Designing a nanobody against a PqqD family protein

The target is a PqqD family protein from Adlercreutzia: MKTRSLAPGAYLARSGQGVSLYDADGKCFAMNKMGGSILALALTGLSAEGIADALRHYFNGTPTQSRDEVAAWLDEMEASGFLNS

The starting nanobody, numbered sequentially along its chain, is: EVQLVESGGGLVQPGGSLRLSCAASGFTFSSYAMSWVRQAPGKGLEWIGVIYTRGKAFYNPSLKSLVTISRDNSKNTLYLQMNSLRAEDTATYYCARVLPGSFPGDLSAMDIWGQGTTVTVSS

Structure prediction before any mutation:
């Protein structure tokens, strides 16, 4: 399991059919469905491999969710100040 | 104001190579993942790939062998190198900024788009 949390002051909020991500300054970023799904799974403690496996089942196995793609996106979320690990 | 301006399009012979540039201004370029998207005449938009802030790139599997995305954060510039061009690669090529929190590979992940540069592959 990987321990991850939203960065201090960041939070998620439902926005219509989707989810929005707020940073500590209150700036709002709409998430697409795949981004929201990856983040939610990451917050449950799944590894990038576990997330990729779960997404293949949920999204009928689209090839754009490899372990490496998930890991790189989560690294980007950390670098952008939205996620701590 | 946030702007993306593509350049480098033009006429190229089949089998040729071309490098497109995208000049970014009005935002901190080094803080955003960036993407290339293309649209062939009469067709829908086709995602080409993404490059993350630290330079790691991922590509549409059908185009992976033909394209390379790079960036120069010191010049606020995104690049697309295209090789072994075919007539079917004739399109308008757009650069786009990726929304934080959105997973790229879906056009819904892009918030700011350039005007595009046209590439024509013809003998």
């Amino acid at each position: 399991m990987k321990t991850r949390s939203l960065a201090p002051g960041a939070y998620l909020a439902r926005s219509g059919q989707g989810v929005s991500l707020y940073d500590a300054d209150g700036k709002c970023f709409a998430m697409n469905k795949m981004g929201g799904s990856i983040l939610a799974l990451a917050l449950t403690g799944l590894s990038a491999e576990g997330i990729a496996d779960a997404l293949r089942h949920y999204f009928n196995g689209t090839p754009t969710q490899s372990r490496d793609e998930v890991a790189a996106w989560l690294d980007e979320m950390e670098a952008s100040g939205f996620l701590n690990s | 104001e946030v702007q993306l301006v593509e350049s480098g399009g033009g006429l190229v012979q089949p089998g040729g190579s071309l490098r497109l540039s995208c000049a970014a201004s009005g935002f901190t370029f080094s803080s955003y993942a960036m993407s290339w998207v293309r649209q062939a005449p009469g067709k829908g938009l086709e995602w080409i790939g993404v490059i993350y802030t630290r330079g790691k790139a991922f590509y549409n599997p059908s185009l992976k062998s033909l394209v390379t995305i790079s960036r120069d954060n010191s010049k606020n510039t995104l690049y697309l190198q295209m090789n072994s061009l075919r007539a079917e690669d004739t399109a308008t090529y757009y650069c786009a900024r990726v929304l934080p929190g959105s997973f790229p590979g879906d056009l819904s992940a892009m918030d700011i788009w350039g005007q595009g540069t046209t590439v024509t592959v013809s003998s």

All structures and binding outcomes here are computed predictions, untested by experiment.

1. Problem: With the starting nanobody as the reference, what follows from changing Tyr52 to His and Phe58 to Tyr in its CDR2 loop? Solution: The pair is predicted to weaken binding greatly. His52 still meets the target's Trp73 and Glu76 but loses Ala72. Tyr58 keeps the packing on target Asp68, Glu69 and Ala72 and adds a hydrogen bond to the Asp68 backbone. The smaller ring at 52 may cover this helix less well, but neither substitution can be blamed alone.

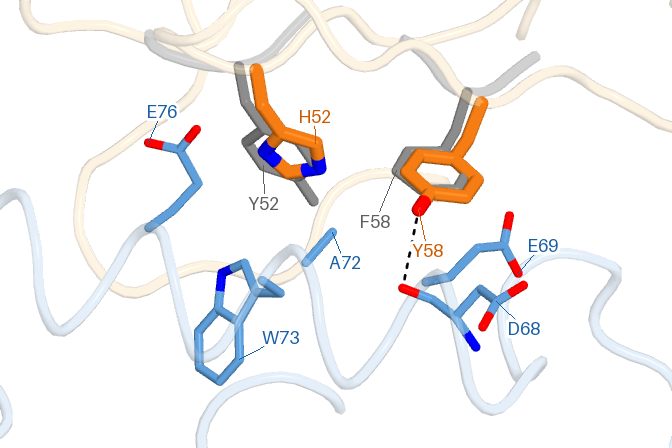
Tyr52 to His and Phe58 to Tyr, with old side chains in gray, new ones in orange, and target Asp68, Glu69, Ala72, Trp73 and Glu76 in blue. Dashes in these pictures mark polar contacts in a single prediction; only those that persist from model to model count as bonds in the text.

2. Problem: What does Gly101 to Leu do in the binder's CDR3 loop? Solution: It is predicted to strengthen binding and becomes the reference. Glycine only grazes the target, whereas leucine settles against its Leu21, Phe29, Met31 and Phe82. Covering this hydrophobic patch probably outweighs the losses nearby: binder Ser102 gives up a hydrogen bond to the target's Ala30 backbone, and binder Phe103 leaves target Thr64.

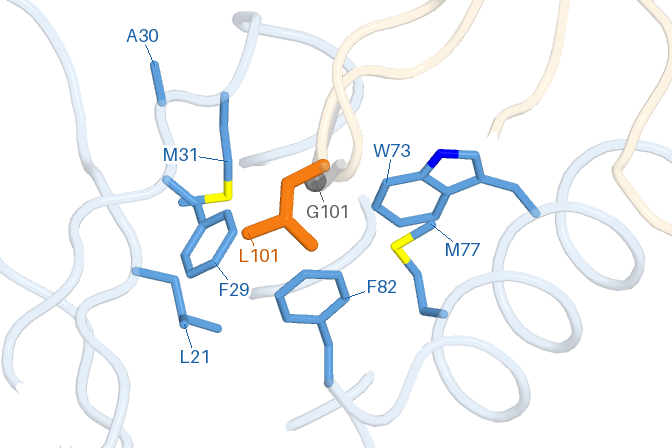
Gly101 to Leu among target Leu21, Phe29, Met31, Met77 and Phe82.

3. Problem: How does the binder fare with Tyr52 to Ala and, in CDR3, Phe103 to Asn? Solution: It is far less likely to bind, by the model. In the reference, Tyr52 lies on the target helix, while Phe103 contacts target Met34, Ile38, Gln65, Glu69 and Trp73. The variant cannot be placed reliably, so its contacts are unknown. Removing both rings plausibly costs too much packing surface, though their shares cannot be separated.

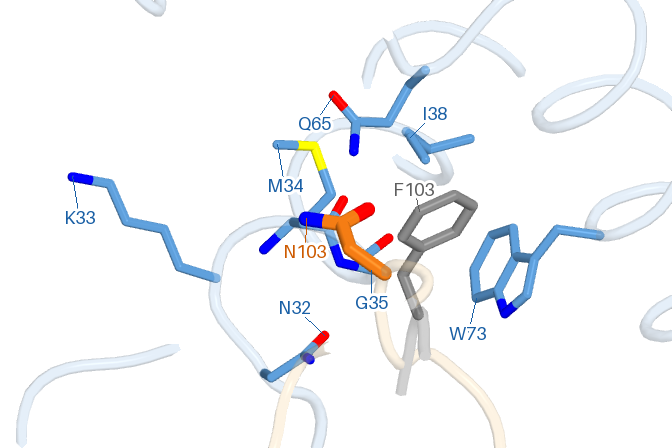
Phe103 to Asn, overlaid on the earlier design's pose, near target Asn32, Met34, Ile38, Gln65 and Trp73.

4. Problem: What is the effect of binder Tyr52 to Val alone? Solution: The predicted effect is strongly negative. Valine keeps target Glu76 but loses Ala72 and Trp73, probably because a short, branched side chain cannot span the surface that tyrosine covers. In CDR3, Leu101 picks up target Met77 while Pro100 parts from target Phe82.

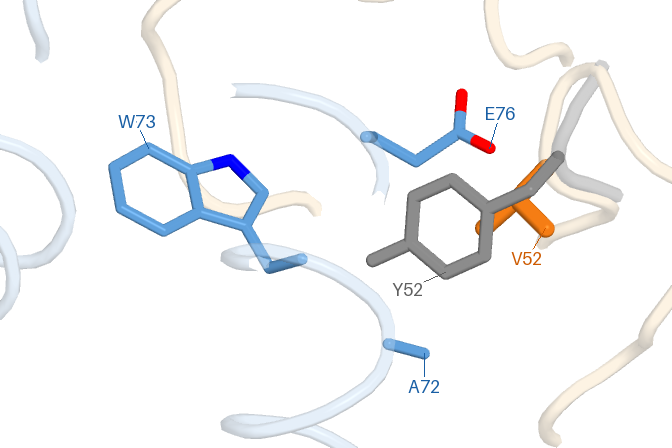
Tyr52 to Val beside target Ala72, Trp73 and Glu76.

5. Problem: How does binder Tyr52 to Ile compare with the reference? Solution: It comes out far behind in the prediction. Like valine, isoleucine rests only on target Glu76, and again binder Leu101 gains target Met77 as binder Pro100 loses target Phe82. The extra carbon restores none of the missing helix contacts, suggesting that hydrophobicity alone is not enough here.

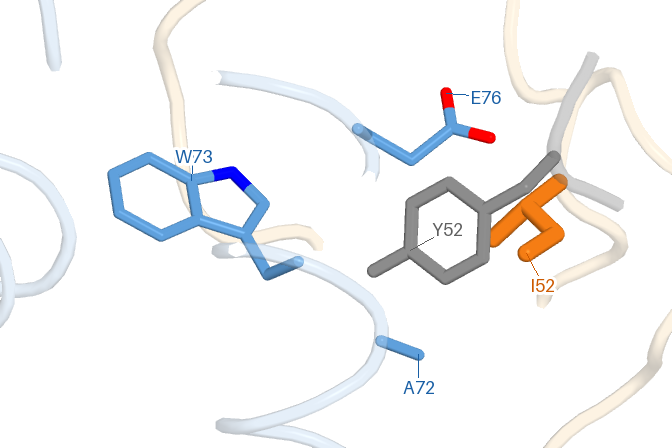
Tyr52 to Ile beside target Ala72, Trp73 and Glu76.

6. Problem: What happens when CDR3 takes both Leu101 to Met and Ser102 to Tyr? Solution: The variant comes out ahead in the prediction, and both substitutions are carried forward. Flexible Met101 keeps leucine's contacts and also reaches target Met77. Tyr102 loses serine's hydrogen bond to the target's Asn32 backbone but spreads across Ala30, Met31 and Asn32, keeping its own backbone hydrogen bond to target Trp73. Broader packing is a likely reason, although this variant isolates neither substitution.

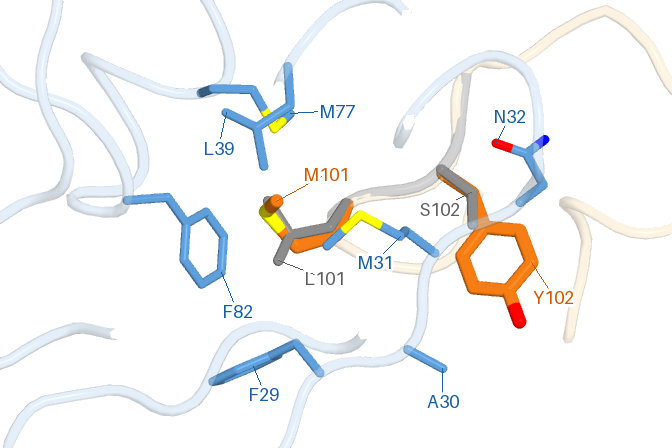
Leu101 to Met and Ser102 to Tyr with target Phe29, Ala30, Met31, Asn32, Met77 and Phe82.

7. Problem: What does binder Tyr102 to Trp do? Solution: It is predicted to weaken binding, so tyrosine stays. Tryptophan preserves the packing on target Ala30, Met31 and Asn32 and the backbone hydrogen bond to Trp73, and it adds a hydrogen bond to the Ala30 backbone. The contacts do not explain the result, though the larger ring may sit less comfortably against this loop.

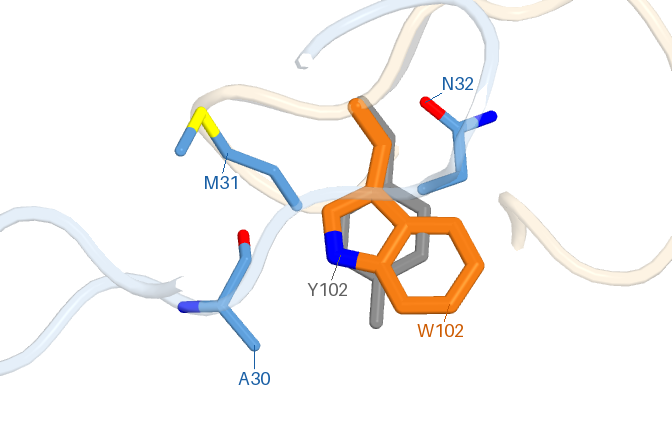
Tyr102 to Trp along target Ala30, Met31 and Asn32.

8. Problem: How does Arg54 to Gln in CDR2 affect the design? Solution: Predicted binding is essentially unchanged, and the reference keeps arginine. Arg54 only brushes target Asp75 and Ala79, and glutamine makes no lasting contact. Despite the acidic residue nearby, the positive charge appears to contribute little.

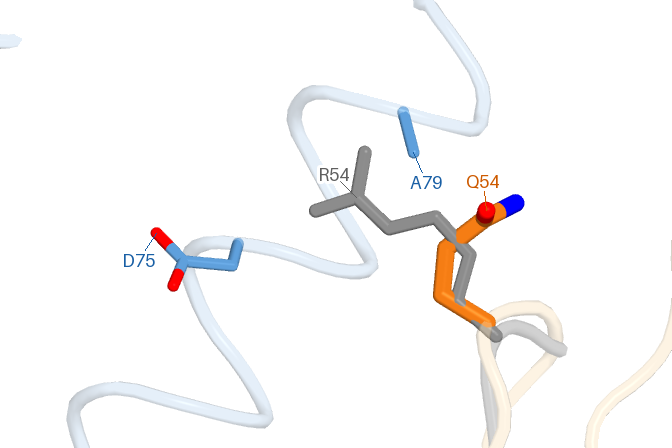
Arg54 to Gln near target Asp75 and Ala79.

9. Problem: What comes of pairing Phe58 to Val in CDR2 with Pro100 to Gly in CDR3? Solution: The model makes this variant much less likely to bind. Val58 holds target Glu69 but loses Asp68 and Ala72, and Gly100 gives up proline's packing on target Phe29 and Phe82. Both loops shed contact surface, and glycine may also loosen CDR3. Either substitution, or both, could be responsible.

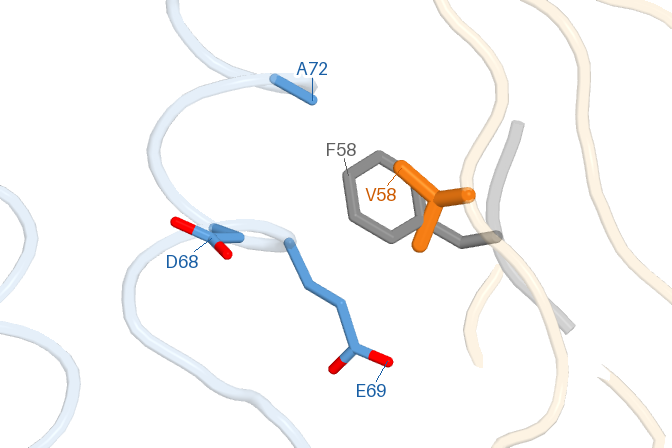
Phe58 to Val beside target Asp68, Glu69 and Ala72.

10. Problem: What is the outcome of Lys56 to Arg in CDR2? Solution: The variant is about level with the reference in the prediction and is not adopted. Lysine makes only glancing contact with target Ala72, while arginine forms a salt bridge with target Asp68. An ion pair at the edge of an interface may gain little, since water already solvates both charges well.

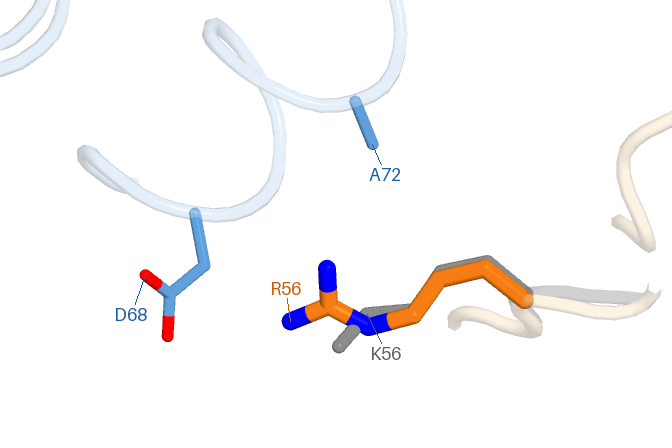
Lys56 to Arg near target Asp68 and Ala72.

11. Problem: How do Tyr102 to Ile and Pro104 to Met perform together in CDR3? Solution: Their predicted effect is strongly negative. Ile102 retains target Met31 and Asn32 and the backbone hydrogen bond to Trp73, but loses Ala30. Met104 reaches target Glu69, where proline had merely skimmed Trp73. Reduced coverage of the target loop and the loss of proline's rigidity are both possible causes, and this variant cannot distinguish them.

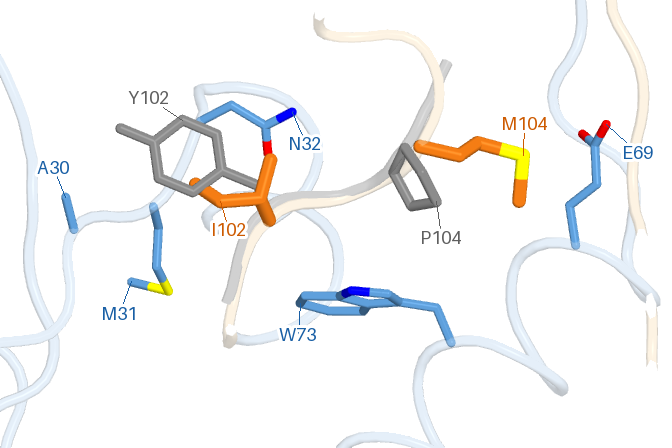
Tyr102 to Ile and Pro104 to Met with target Ala30, Met31, Asn32, Glu69 and Trp73.

12. Problem: Where does binder Phe58 to Pro leave the design? Solution: It comes out behind in the prediction. Proline touches target Glu69 and Ala72 but not Asp68. Binder Arg54 and Lys56 now lean on target Ala79 and Ala72 respectively, while binder Pro100 loses target Phe82. The new contacts apparently do not make up for these losses, and a broad aromatic ring seems better suited to lying along the helix.

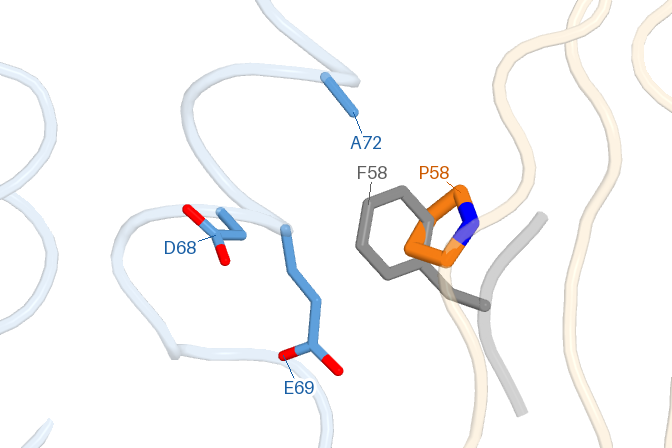
Phe58 to Pro beside target Asp68, Glu69 and Ala72.

13. Problem: What follows from Met101 to Phe in CDR3? Solution: Binding is predicted to weaken sharply. Phenylalanine meets the same target residues as methionine, namely Leu21, Phe29, Met31, Met77 and Phe82, but the binder's neighboring Pro100 loses contact with Phe82. A bulky, rigid ring may fit this patch poorly and nudge the loop out of place.

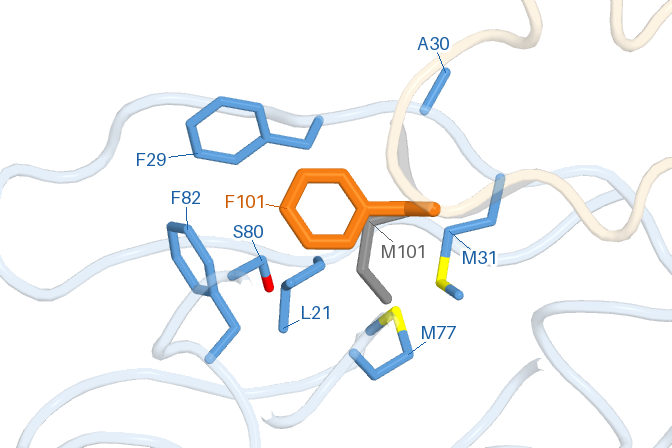
Met101 to Phe among target Leu21, Phe29, Met31, Met77 and Phe82.

14. Problem: What does binder Pro104 to Leu do on its own? Solution: The variant is less likely to bind, by the model. Leucine packs against target Glu69, whereas proline has only a faint contact with Trp73, so the contacts alone do not account for the decline. Proline may serve mainly to hold CDR3 in shape, which would also fit variant 11.

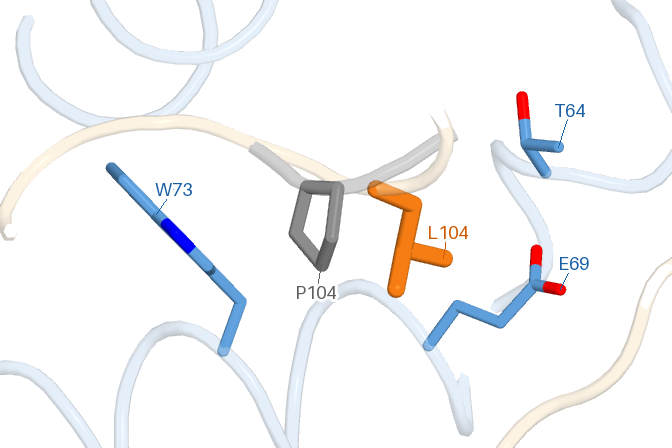
Pro104 to Leu near target Thr64, Glu69 and Trp73.

15. Problem: How does the design respond to Phe103 to Val in CDR3? Solution: The predicted effect is positive, and this variant becomes the reference. Valine keeps the backbone hydrogen bond to target Asn32 and the packing on Met34, Gln65 and Trp73, but no longer reaches Ile38. No new contact explains the gain. Perhaps a compact hydrophobic side chain fits between the target's helices with less strain.

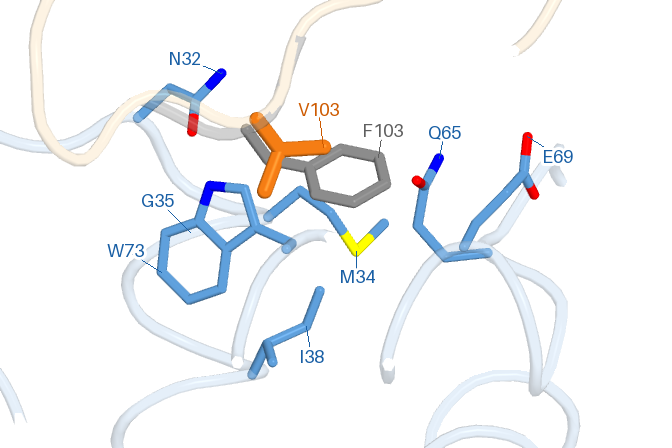
Phe103 to Val among target Asn32, Met34, Ile38, Gln65 and Trp73.

16. Problem: In this new reference, what is the effect of binder Met101 to Leu? Solution: The predicted effect is neutral, and methionine stays. Both side chains contact target Leu21, Phe29, Met31, Met77 and Phe82, as suits their similar size and hydrophobicity. This suggests that Tyr102 supplies much of the gain in variant 6, although position 103 has changed since that comparison.

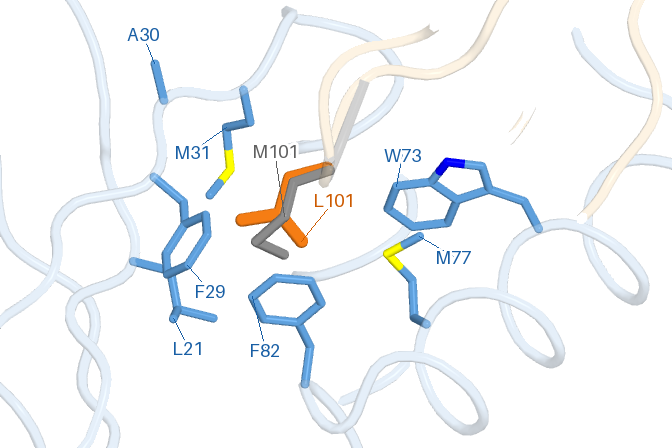
Met101 to Leu among target Leu21, Phe29, Met31, Met77 and Phe82.

17. Problem: What happens with Lys56 to Phe in CDR2? Solution: The variant falls far behind in the prediction. Lysine scarcely touches target Ala72, yet with phenylalanine no dependable arrangement of the complex emerges, so contacts offer no explanation. Since arginine is tolerated, this position near target Asp68 may prefer a flexible, positively charged side chain.

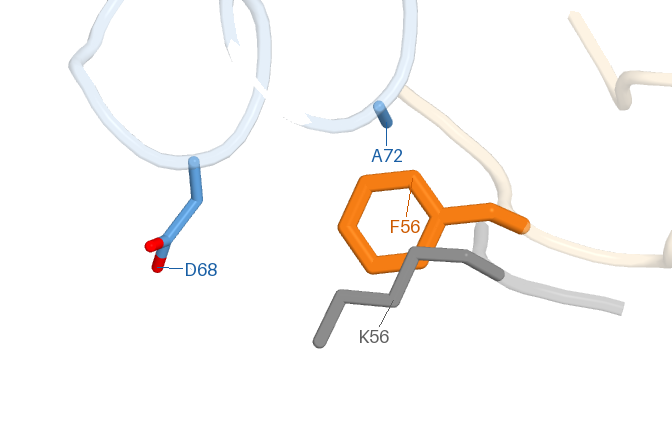
Lys56 to Phe near target Asp68 and Ala72.

18. Problem: How does binder Tyr52 to Phe fare? Solution: It is predicted to weaken binding greatly. Tyrosine lies against target Ala72, Trp73 and Glu76, while the variant's position on the target is too uncertain to assign contacts. Only the hydroxyl group is removed, so it appears to matter, although the reference shows no hydrogen bond from it to the target that would explain why.

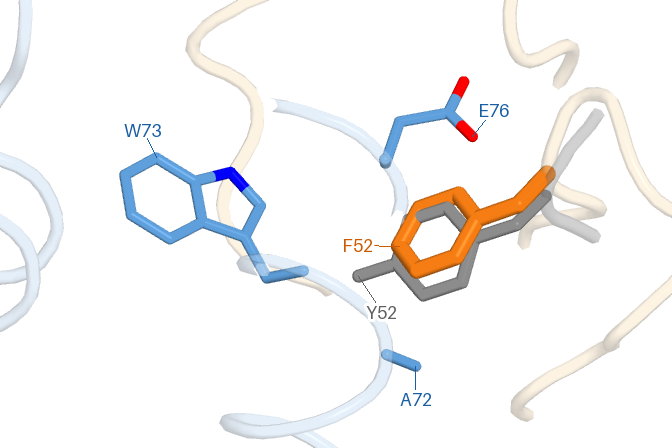
Tyr52 to Phe beside target Ala72, Trp73 and Glu76.

19. Problem: What does binder Tyr102 to Ile do when Pro104 is left in place? Solution: By the model, the design is much less likely to bind. Isoleucine again keeps target Met31, Asn32 and the backbone hydrogen bond to Trp73 while losing Ala30. Its branched side chain probably covers the target loop less well than a flat ring. This substitution could therefore account for much of the decline in variant 11.

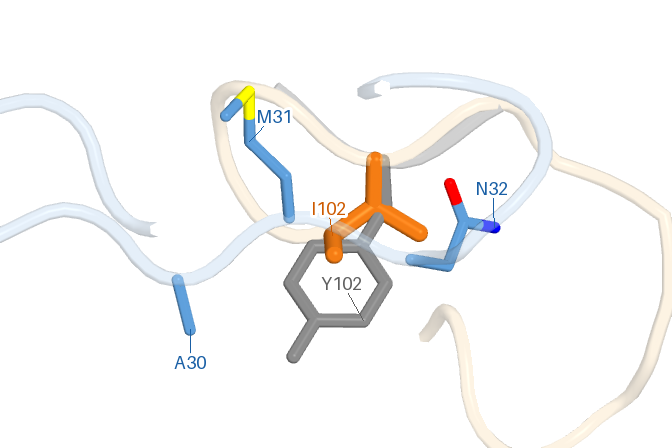
Tyr102 to Ile along target Ala30, Met31 and Asn32.

The best design overall is variant 15, which comes out far ahead of the starting nanobody in the prediction and has a confidently modelled interface. Its net substitutions, all in CDR3, are Gly101 to Met, Ser102 to Tyr and Phe103 to Val.

Its sequence is: EVQLVESGGGLVQPGGSLRLSCAASGFTFSSYAMSWVRQAPGKGLEWIGVIYTRGKAFYNPSLKSLVTISRDNSKNTLYLQMNSLRAEDTATYYCARVLPMYVPGDLSAMDIWGQGTTVTVSS

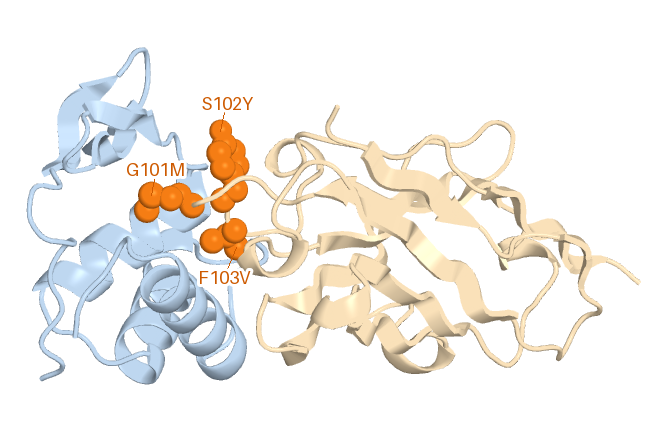
The whole final complex, with the target in pale blue, the binder in pale orange and the side chains that differ from the start as orange spheres.

Against this target, the predictions favor a binder whose CDR2 lies along the helix that carries Asp68 through Glu76. Binder position 52 needs tyrosine among the residues tried, with even phenylalanine falling far short. Phe58 covers target Asp68, Glu69 and Ala72, and variants with smaller residues there come out behind. Binder Thr53 hydrogen bonds to target Glu76, though no variant tests its importance.

In CDR3, the predictions favor methionine or leucine at 101 for the hydrophobic patch of target Leu21, Phe29, Met31, Met77 and Phe82. They favor tyrosine at 102 across target Ala30 to Asn32, and compact valine at 103 against target Met34, Gln65 and Trp73. The backbones of binder residues 102 and 103 hydrogen bond to target Trp73 and Asn32 respectively. The flanking prolines appear worth keeping: Pro104 may shape the loop, and every variant seen to lose the contact between binder Pro100 and target Phe82 comes out behind.

The predictions argue against phenylalanine at binder positions 56 and 101, and against tryptophan or isoleucine at 102. They tolerate glutamine at 54 and arginine at 56 without rewarding either. Overall, they favor side chains whose size and shape suit each patch, and an extra hydrogen bond or salt bridge is not enough in these variants to strengthen predicted binding.